# Supplementary Note: Sequential Replacements in a Minibinder for an HpcH/HpaI Aldolase/Citrate Lyase Family Protein

## Sequences and site

The target is an HpcH/HpaI aldolase/citrate lyase family protein from unclassified Cupriavidus, and the sequence used may be one domain of it. The binder is a minibinder of 71 residues.

Target sequence: MDGKWETAVIAMATESAEGVFGLSSYRNAPMRLQALMWGVDDLAADLGAFSAHAGRELTAPFSVARTMCLLAAAQAGIDAIDAVSTTLTDPSHISEEAARAKRDGFTAKAAAHPSHIGAINEAFMPQEEEVRWAREIVSAFSSVGASGVARLGNAMVDRPHLRLAHRILSHVERED

Starting binder sequence: MRVTVRYDGKEYTGEAEYDPDRDGRASAELTDDDGDDFLFVQVNVAERRVLPVIVPADDSPRAIEFDYRID

Here is the predicted structure of the unmutated complex.
Amino acid sequence: MDGKWETAVIAMATESAEGVFGLSSYRNAPMRLQALMWGVDDLAADLGAFSAHAGRELTAPFSVARTMCLLAAAQAGIDAIDAVSTTLTDPSHISEEAARAKRDGFTAKAAAHPSHIGAINEAFMPQEEEVRWAREIVSAFSSVGASGVARLGNAMVDRPHLRLAHRILSHVERED
Amino acid sequence: MRVTVRYDGKEYTGEAEYDPDRDGRASAELTDDDGDDFLFVQVNVAERRVLPVIVPADDSPRAIEFDYRID
Repeated sequence: MDGKWETAVIAMATESAEGVFGLSSYRNAPMRLQALMWGVDDLAADLGAFSAHAGRELTAPFSVARTMCLLAAAQAGIDAIDAVSTTLTDPSHISEEAARAKRDGFTAKAAAHPSHIGAINEAFMPQEEEVRWAREIVSAFSSVGASGVARLGNAMVDRPHLRLAHRILSHVERED
Repeated sequence: MRVTVRYDGKEYTGEAEYDPDRDGRASAELTDDDGDDFLFVQVNVAERRVLPVIVPADDSPRAIEFDYRID
């Protein structure tokens, strides 16, 4: 017998200055809201901005909107989706933007073209180094118990590190 | 696992490939019936939730609503 149909929503959260200032309202969103996505083009039109980029960097209004979307998603306990890349012809640019998105805490990135998907998928896969670090953190807390502070090499690690490790490992111990 | 998404009048289907290093999460490339369009999705297996990577439409909708099923 086939699975059950579910309905889900992704909100386009930064389409205007009004949208950016209203981001905190998503904290009370219904359960079917799964993610917030930020974007450039509608916001640029709203601001009268001819460009969201100076070279490879977002200009300040767009960097703020991107960051506020990420924070609003975290406040609401849902995923954040990075905007489509405006560069269609340079695969290394797509890989760098996706890696930056993952580093910042986005869990996905929108694709403007099928050719972007491979680079995006690769960037969002947990890196072996990240997984190893996360397993070491969990092990360090197991060895000392959940006392609040543990040691990893020369560094002291604590509850925020453990929370991050668990997010990296998401569902790793779900056997059965 | 088989994932189906209905969005914007189209149905997309594909198989999610499980990655042991991302336990509880899987990825899938879904294609529509004609094979012309596709979606990429991330599947949270434990919570049975699908997150499509969707390119915004030309008219930039304020919300993207979709139905999904995991078999």

Every structure and every outcome below is computed, not measured: the effects are likely, but remain unverified model predictions.

The target offers an exposed strand, E6 to M12, with a loop containing W5 before it. Beside the strand lie I81, D79 and Q34, then an alanine-rich loop (A110 to A112), a helical patch around P114 and I117, and a more polar rim that includes M125 and H171.

In the starting model, the binder's last strand pairs with the target strand through backbone hydrogen bonds: binder I64 with target I10, F66 with A8, and Y68 with E6. Binder T4, R6, D67 and R69 surround target W5. Binder L51 sits on target I10 and I81, V53 and V55 line the alanine-rich loop, and F38 and F40 cover P114 and I117. Binder R62 pairs with target M12 through its backbone and with E15 through its charge.

Each round is compared with the parent, meaning the best design so far.

## Round 1: P61→M

Binder P61 lies in the loop before the last strand. In the parent, here the starting design, it makes only slight contact with target M12 and E15. The replacement puts a longer, flexible side chain there.

This change is predicted to be neutral, and the parent stays. M61 makes the same slight contact with M12 and E15. The position probably sits too far out for its side chain to matter much.

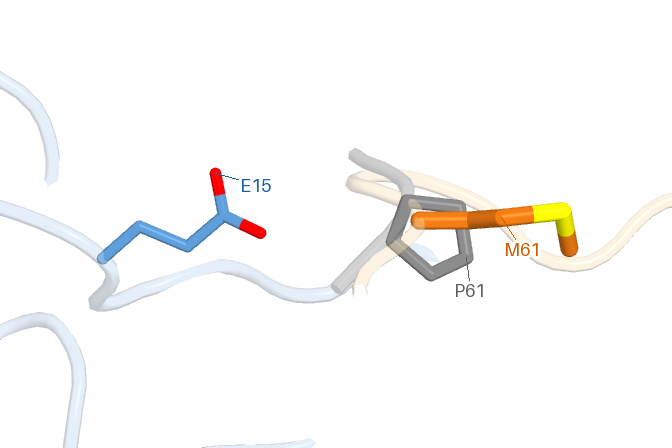
Close-up of P61→M with target E15 drawn; the old side chain is gray, the new one orange and the target's residue blue. The close-ups each come from a single predicted structure, whose polar contacts are dashed; the description keeps to bonds found in a majority of the models.

## Round 2: R25→K, F40→W and D67→Q

Three replacements enter the same parent. Binder R25, on strand 3, has no steady target contact. F40, on strand 4, rests on target I117. D67, on the last strand, lies against target W5 and hydrogen-bonds to T7.

Together they score level with the parent, which is kept. The K25 side chain now hydrogen-bonds to the backbone of target T107, and W40 still covers I117. Q67 keeps its packing on W5 and adds packing on T7, but the hydrogen bond to T7 is no longer seen. Small gains and losses may cancel, though the trio cannot be separated.

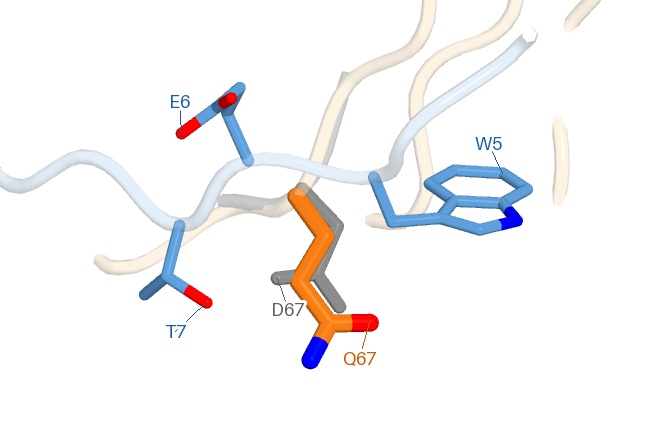
Close-up of D67→Q with target W5, E6 and T7 drawn.

## Round 3: E47→R, E65→D and Y68→Q

The parent is still the starting design. Binder E47, in a loop, touches nothing steadily. E65 packs against target T7 and V9. Y68, near the end of the last strand, pairs with the backbone of target E6, lies over E6 and A8, and hydrogen-bonds to Q34.

The combination is predicted to be deleterious, so the parent stands. The new complex is not modelled with enough confidence for its contacts to be read. Losing the tyrosine's aromatic surface is one plausible cause, but the three changes came together and none can be singled out.

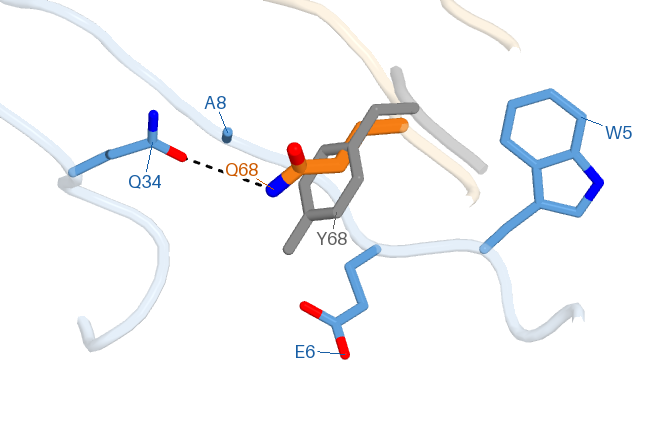
Close-up of Y68→Q with target W5, E6, A8 and Q34 drawn.

## Round 4: I54→G

Binder I54 is on strand 5, next to the target's alanine-rich loop. Its large side chain only grazes target M37 and A110. Glycine removes that side chain altogether.

The design scores above its parent and becomes the new one. G54 itself only brushes target A111. Nearby, V53 gains a backbone hydrogen bond with A111 while its side-chain packing there is no longer seen, F40 reaches H113, and F66 reaches V9. Removing bulk that made little contact may let the neighbors settle closer.

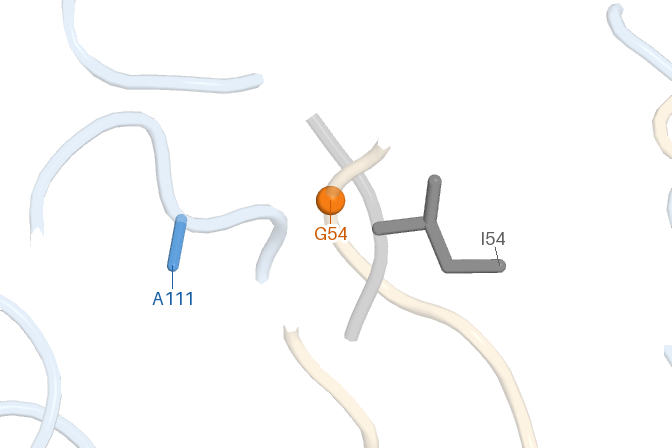
Close-up of I54→G with target A111 drawn.

## Round 5: F40→V

In the parent carrying G54, binder F40 packs on target A111, A112, H113, P114 and I117. Valine is smaller and not aromatic, but still hydrophobic.

The replacement is predicted to be beneficial, and V40 is carried forward. V40 holds on to A111, P114 and I117. Elsewhere, binder R22 forms a salt bridge with target E122, F38 reaches H113 and L51 reaches D79, while P52 loses its packing on I10. A compact hydrophobic side chain may simply fit better here, although the contacts at position 40 alone, being fewer, do not explain the gain.

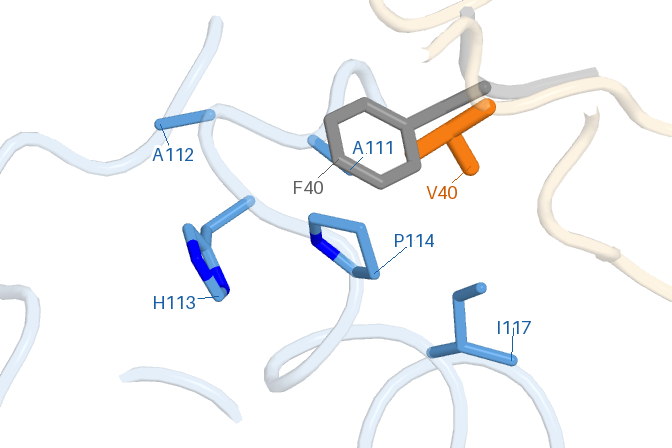
Close-up of F40→V with target A111, A112, H113, P114 and I117 drawn.

## Round 6: R62→G

Binder R62 sits in the loop leading into the last strand. Its backbone hydrogen-bonds with that of target M12, and its side chain packs on and forms a salt bridge with E15. Glycine can keep only the first of these.

The outcome is about even with the parent, which does not change. G62 retains the backbone bond to M12, and binder I64 now also packs on M12. Y18 loses target E173, and the salt bridge from R22 to E122 disappears. The charge pair with E15 appears to add little, perhaps because the backbone bond survives without it.

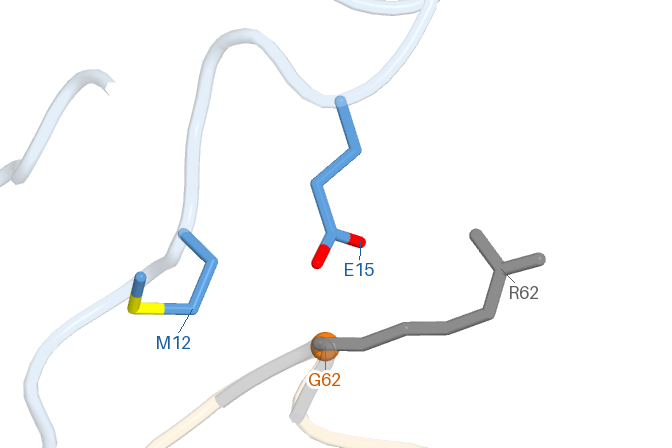
Close-up of R62→G with target M12 and E15 drawn.

## Round 7: G24→T

Binder G24, in a loop near the target's polar rim, shares a backbone hydrogen bond with target H171. Threonine adds a small side chain with a hydroxyl group.

It is predicted to be neutral, and the parent remains in place. The T24 side chain hydrogen-bonds to the backbone of target S170 and H171, the original backbone bond persists, and there is new packing on H171, V172 and E173. Against this, three contacts vanish: Y18 with E173, and the salt bridges of R22 with E122 and R62 with E15. The local gain may be offset by those losses.

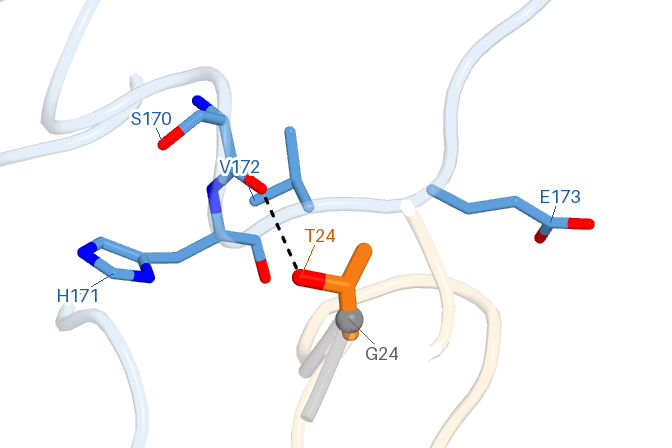
Close-up of G24→T with target S170, H171, V172 and E173 drawn.

## Round 8: F38→M, R49→Q and V50→L

Binder F38, on strand 4, packs on target H113 and P114. R49 and V50, on strand 5, each make slight contact with target Q34.

This trio scores far below the parent, which is retained. M38 has only a light touch on P114, while Q49 and L50 still graze Q34. Also gone are Y18's contact with E173, R22's salt bridge with E122, and the hydrogen bond from the backbone of S27 to N121. Position 38 shows the clearest direct loss, and methionine lacks phenylalanine's aromatic face, but no variant isolates it.

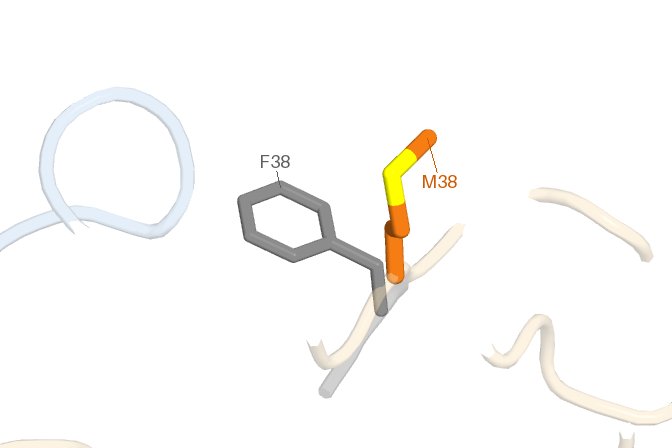
Close-up of F38→M, with the old binder laid onto the new pose and no target residue close enough to be drawn.

## Round 9: P20→L, P52→I and R62→G

The parent still carries G54 and V40. Binder P20, in a loop, brushes target E173 and E175. P52, on strand 5, lies lightly against I10. R62 again offers its backbone bond to M12 and its salt bridge to E15.

The set is predicted to be beneficial, and all three replacements are carried forward. I52 lightly touches target I10, M37 and I81, and its neighbor L51 gains A35. L20 has no steady contact, and G62 keeps the backbone bond to M12. Y18 loses E173, R22 loses E122, and S27 loses its hydrogen bond to N121. Because R62→G alone was neutral in this parent, the gain probably needs P20→L, P52→I or both. Isoleucine's added hydrophobic surface beside I10 and I81 is a reasonable but unproven cause.

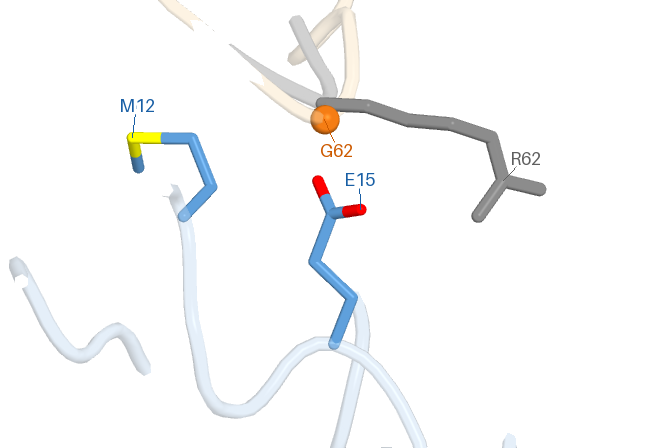
Close-up of R62→G with target M12 and E15 drawn.

## Round 10: G24→T and V55→P

The parent now also has L20, I52 and G62. Binder G24 lightly touches target S170 and H171. V55, in the loop after strand 5, has no steady target contact.

The pair scores above the parent, and both replacements are kept. T24 again hydrogen-bonds through its side chain to the backbone of S170 and H171, pairs with H171 through its own backbone, and packs on H171, V172 and E173. P55 grazes A111 and A112. Binder D23 gains P126, P56 gains V84 and E65 gains T7, while S27 loses I117 and V40 loses P114. Threonine's polar group suits the exposed backbone here, yet G24→T alone was neutral in an earlier parent, so the credit cannot be assigned.

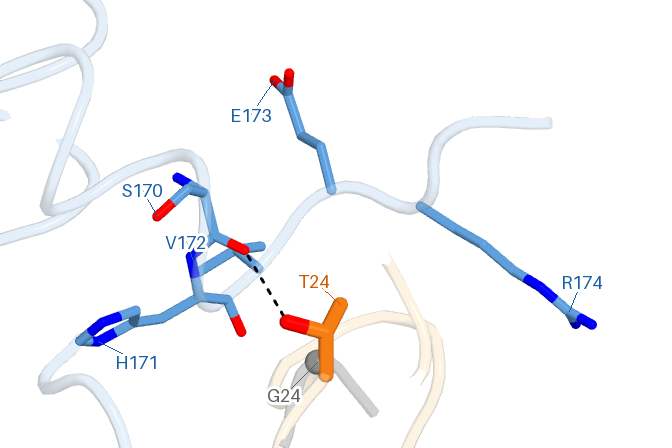
Close-up of G24→T with target S170, H171, V172, E173 and R174 drawn.

## Round 11: L51→F

Binder L51, on strand 5, packs on target I10, Q34, A35, D79 and I81. Phenylalanine is also hydrophobic, but larger and aromatic.

The replacement is predicted to be deleterious, and the parent keeps L51. F51 touches the same five residues. The visible change is at binder R25, which gives up its salt bridge with target D79 and its contacts with T107, and instead hydrogen-bonds to H171 and the backbone of F124. The larger ring may disturb this neighboring charge pair.

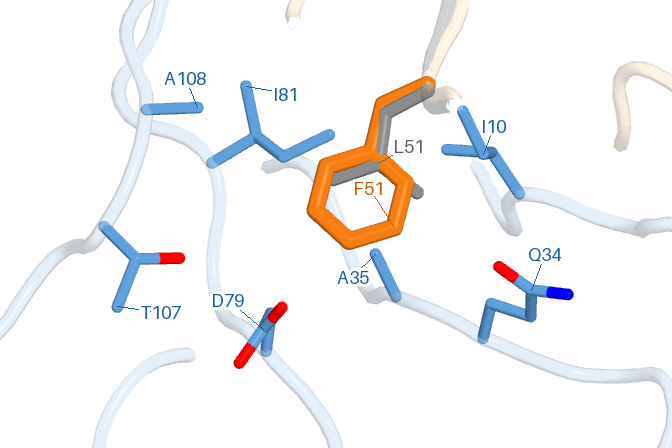
Close-up of L51→F with target I10, Q34, A35, D79, I81, T107 and A108 drawn.

## Round 12: A63→V

Binder A63, on the last strand, runs close to target V9, I10, A11 and M12 but contacts them only lightly. Valine adds modest hydrophobic bulk.

No real difference from the parent is predicted, and A63 stays. V63 grazes only V9 and I10. Binder E65 loses T7, and D71 comes near target D2, which has the same charge. The added bulk seems to find no useful new surface.

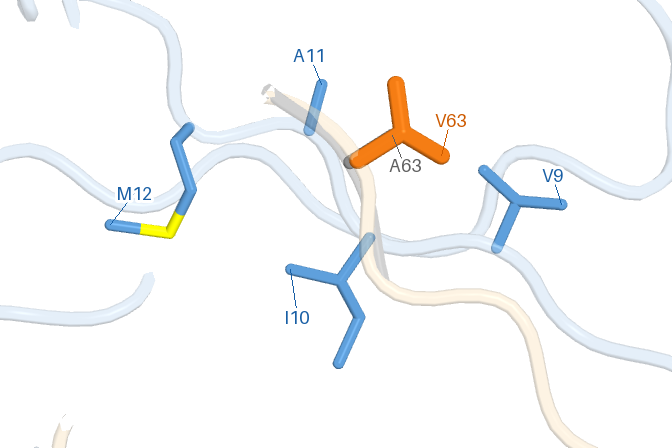
Close-up of A63→V with target V9, I10, A11 and M12 drawn.

## Round 13: T4→S

Binder T4, on strand 1, packs against target W5. Serine keeps the hydroxyl group and drops a methyl group.

The change is predicted to be neutral, leaving the parent as it was. S4 still packs on W5, where binder E11 joins it, while R22 loses M125. The two side chains are probably similar enough to be interchangeable here.

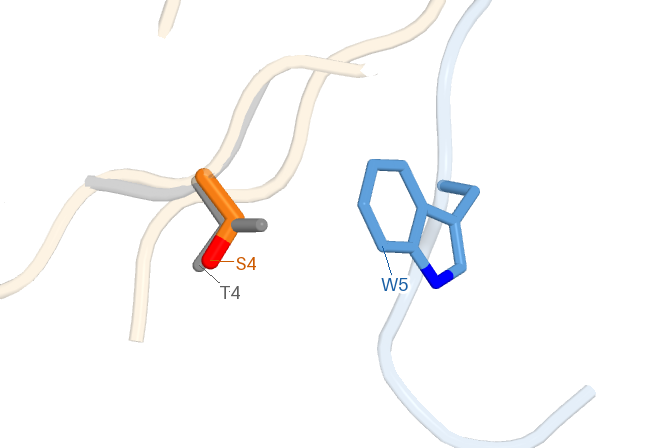
Close-up of T4→S with target W5 drawn.

## Round 14: R25→V, P56→S and E65→Q

Binder R25 forms a salt bridge with target D79, hydrogen-bonds to T107, and packs on T107 and H171. P56 packs on V84 and A112, and E65 on T7 and V9.

Together these replacements are predicted to be deleterious, and none is adopted. V25 merely grazes H171, S56 has no steady contact, and Q65 still covers T7 and V9. I64 gains packing on I10, but L51 loses Q34 and S60 loses its hydrogen bond to D42. Valine has no charge to offer D79, which may contribute, though the three effects are not separated.

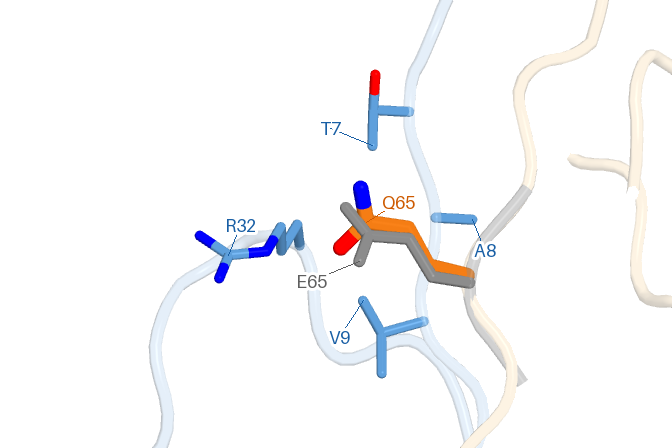
Close-up of E65→Q with target T7, A8, V9 and R32 drawn.

## Round 15: R6→M, E29→K and L51→Y

Binder R6, on strand 1, packs on target W5. E29, on strand 3, packs on P114. L51 again covers I10, Q34, A35, D79 and I81.

The trio scores far below the parent, which is unchanged. M6 still packs on W5 and K29 on P114. Y51 loses A35 but hydrogen-bonds to D79, S27 gains I117, and S60 hydrogen-bonds to E15. These contacts do not explain so large a drop. A bulky ring at position 51 is a possible factor, but the other two changes may matter as much.

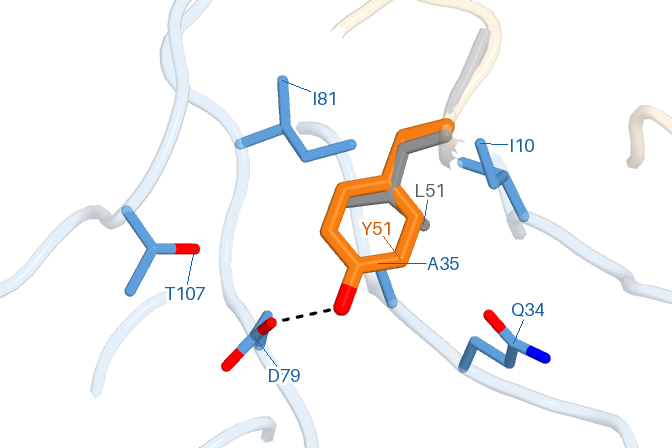
Close-up of L51→Y with target I10, Q34, A35, D79, I81 and T107 drawn.

## Final design

The best design overall is the parent set in Round 10. It carries L20, T24, V40, I52, G54, P55 and G62, and is predicted to be far better than the starting design.

Final binder sequence: MRVTVRYDGKEYTGEAEYDLDRDTRASAELTDDDGDDFLVVQVNVAERRVLIVGPPADDSPGAIEFDYRID

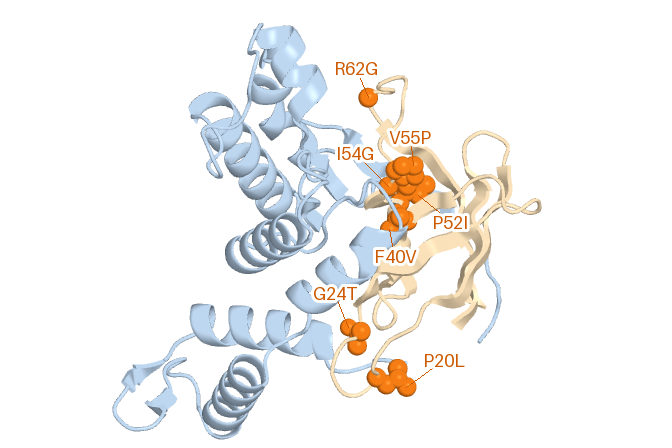
The whole final complex, with the target in pale blue, the binder in pale orange, and the side chains that differ from the start as orange spheres.

## What this target wants from a binder

The predictions favor a binder whose last strand pairs with the target strand E6 to M12. Binder G62, I64, F66 and Y68 supply the backbone bonds. Position 62 appears to need its backbone more than a charged side chain, whereas Y68 is best left alone, with the caution that its only replacement came with two others.

Under that strand, position 51 favors leucine: phenylalanine is predicted to be worse on its own, and tyrosine fared badly in company. Beside the alanine-rich loop, the predictions favor little bulk, with glycine at 54 and valine at 40. Phenylalanine at 38, over H113 and P114, is worth keeping, although its loss was never tested alone.

At the polar rim, threonine at 24 can reach the target backbone, but it helped only alongside V55→P. Arginine at 25 offers a charge to D79, and losing it coincided with a worse prediction. Around W5, a small side chain at position 4 suffices, whether threonine or serine.

What to avoid, on this evidence, is a large ring at 51, bulk at 54 that earns little contact, and judging a replacement by its new contacts alone.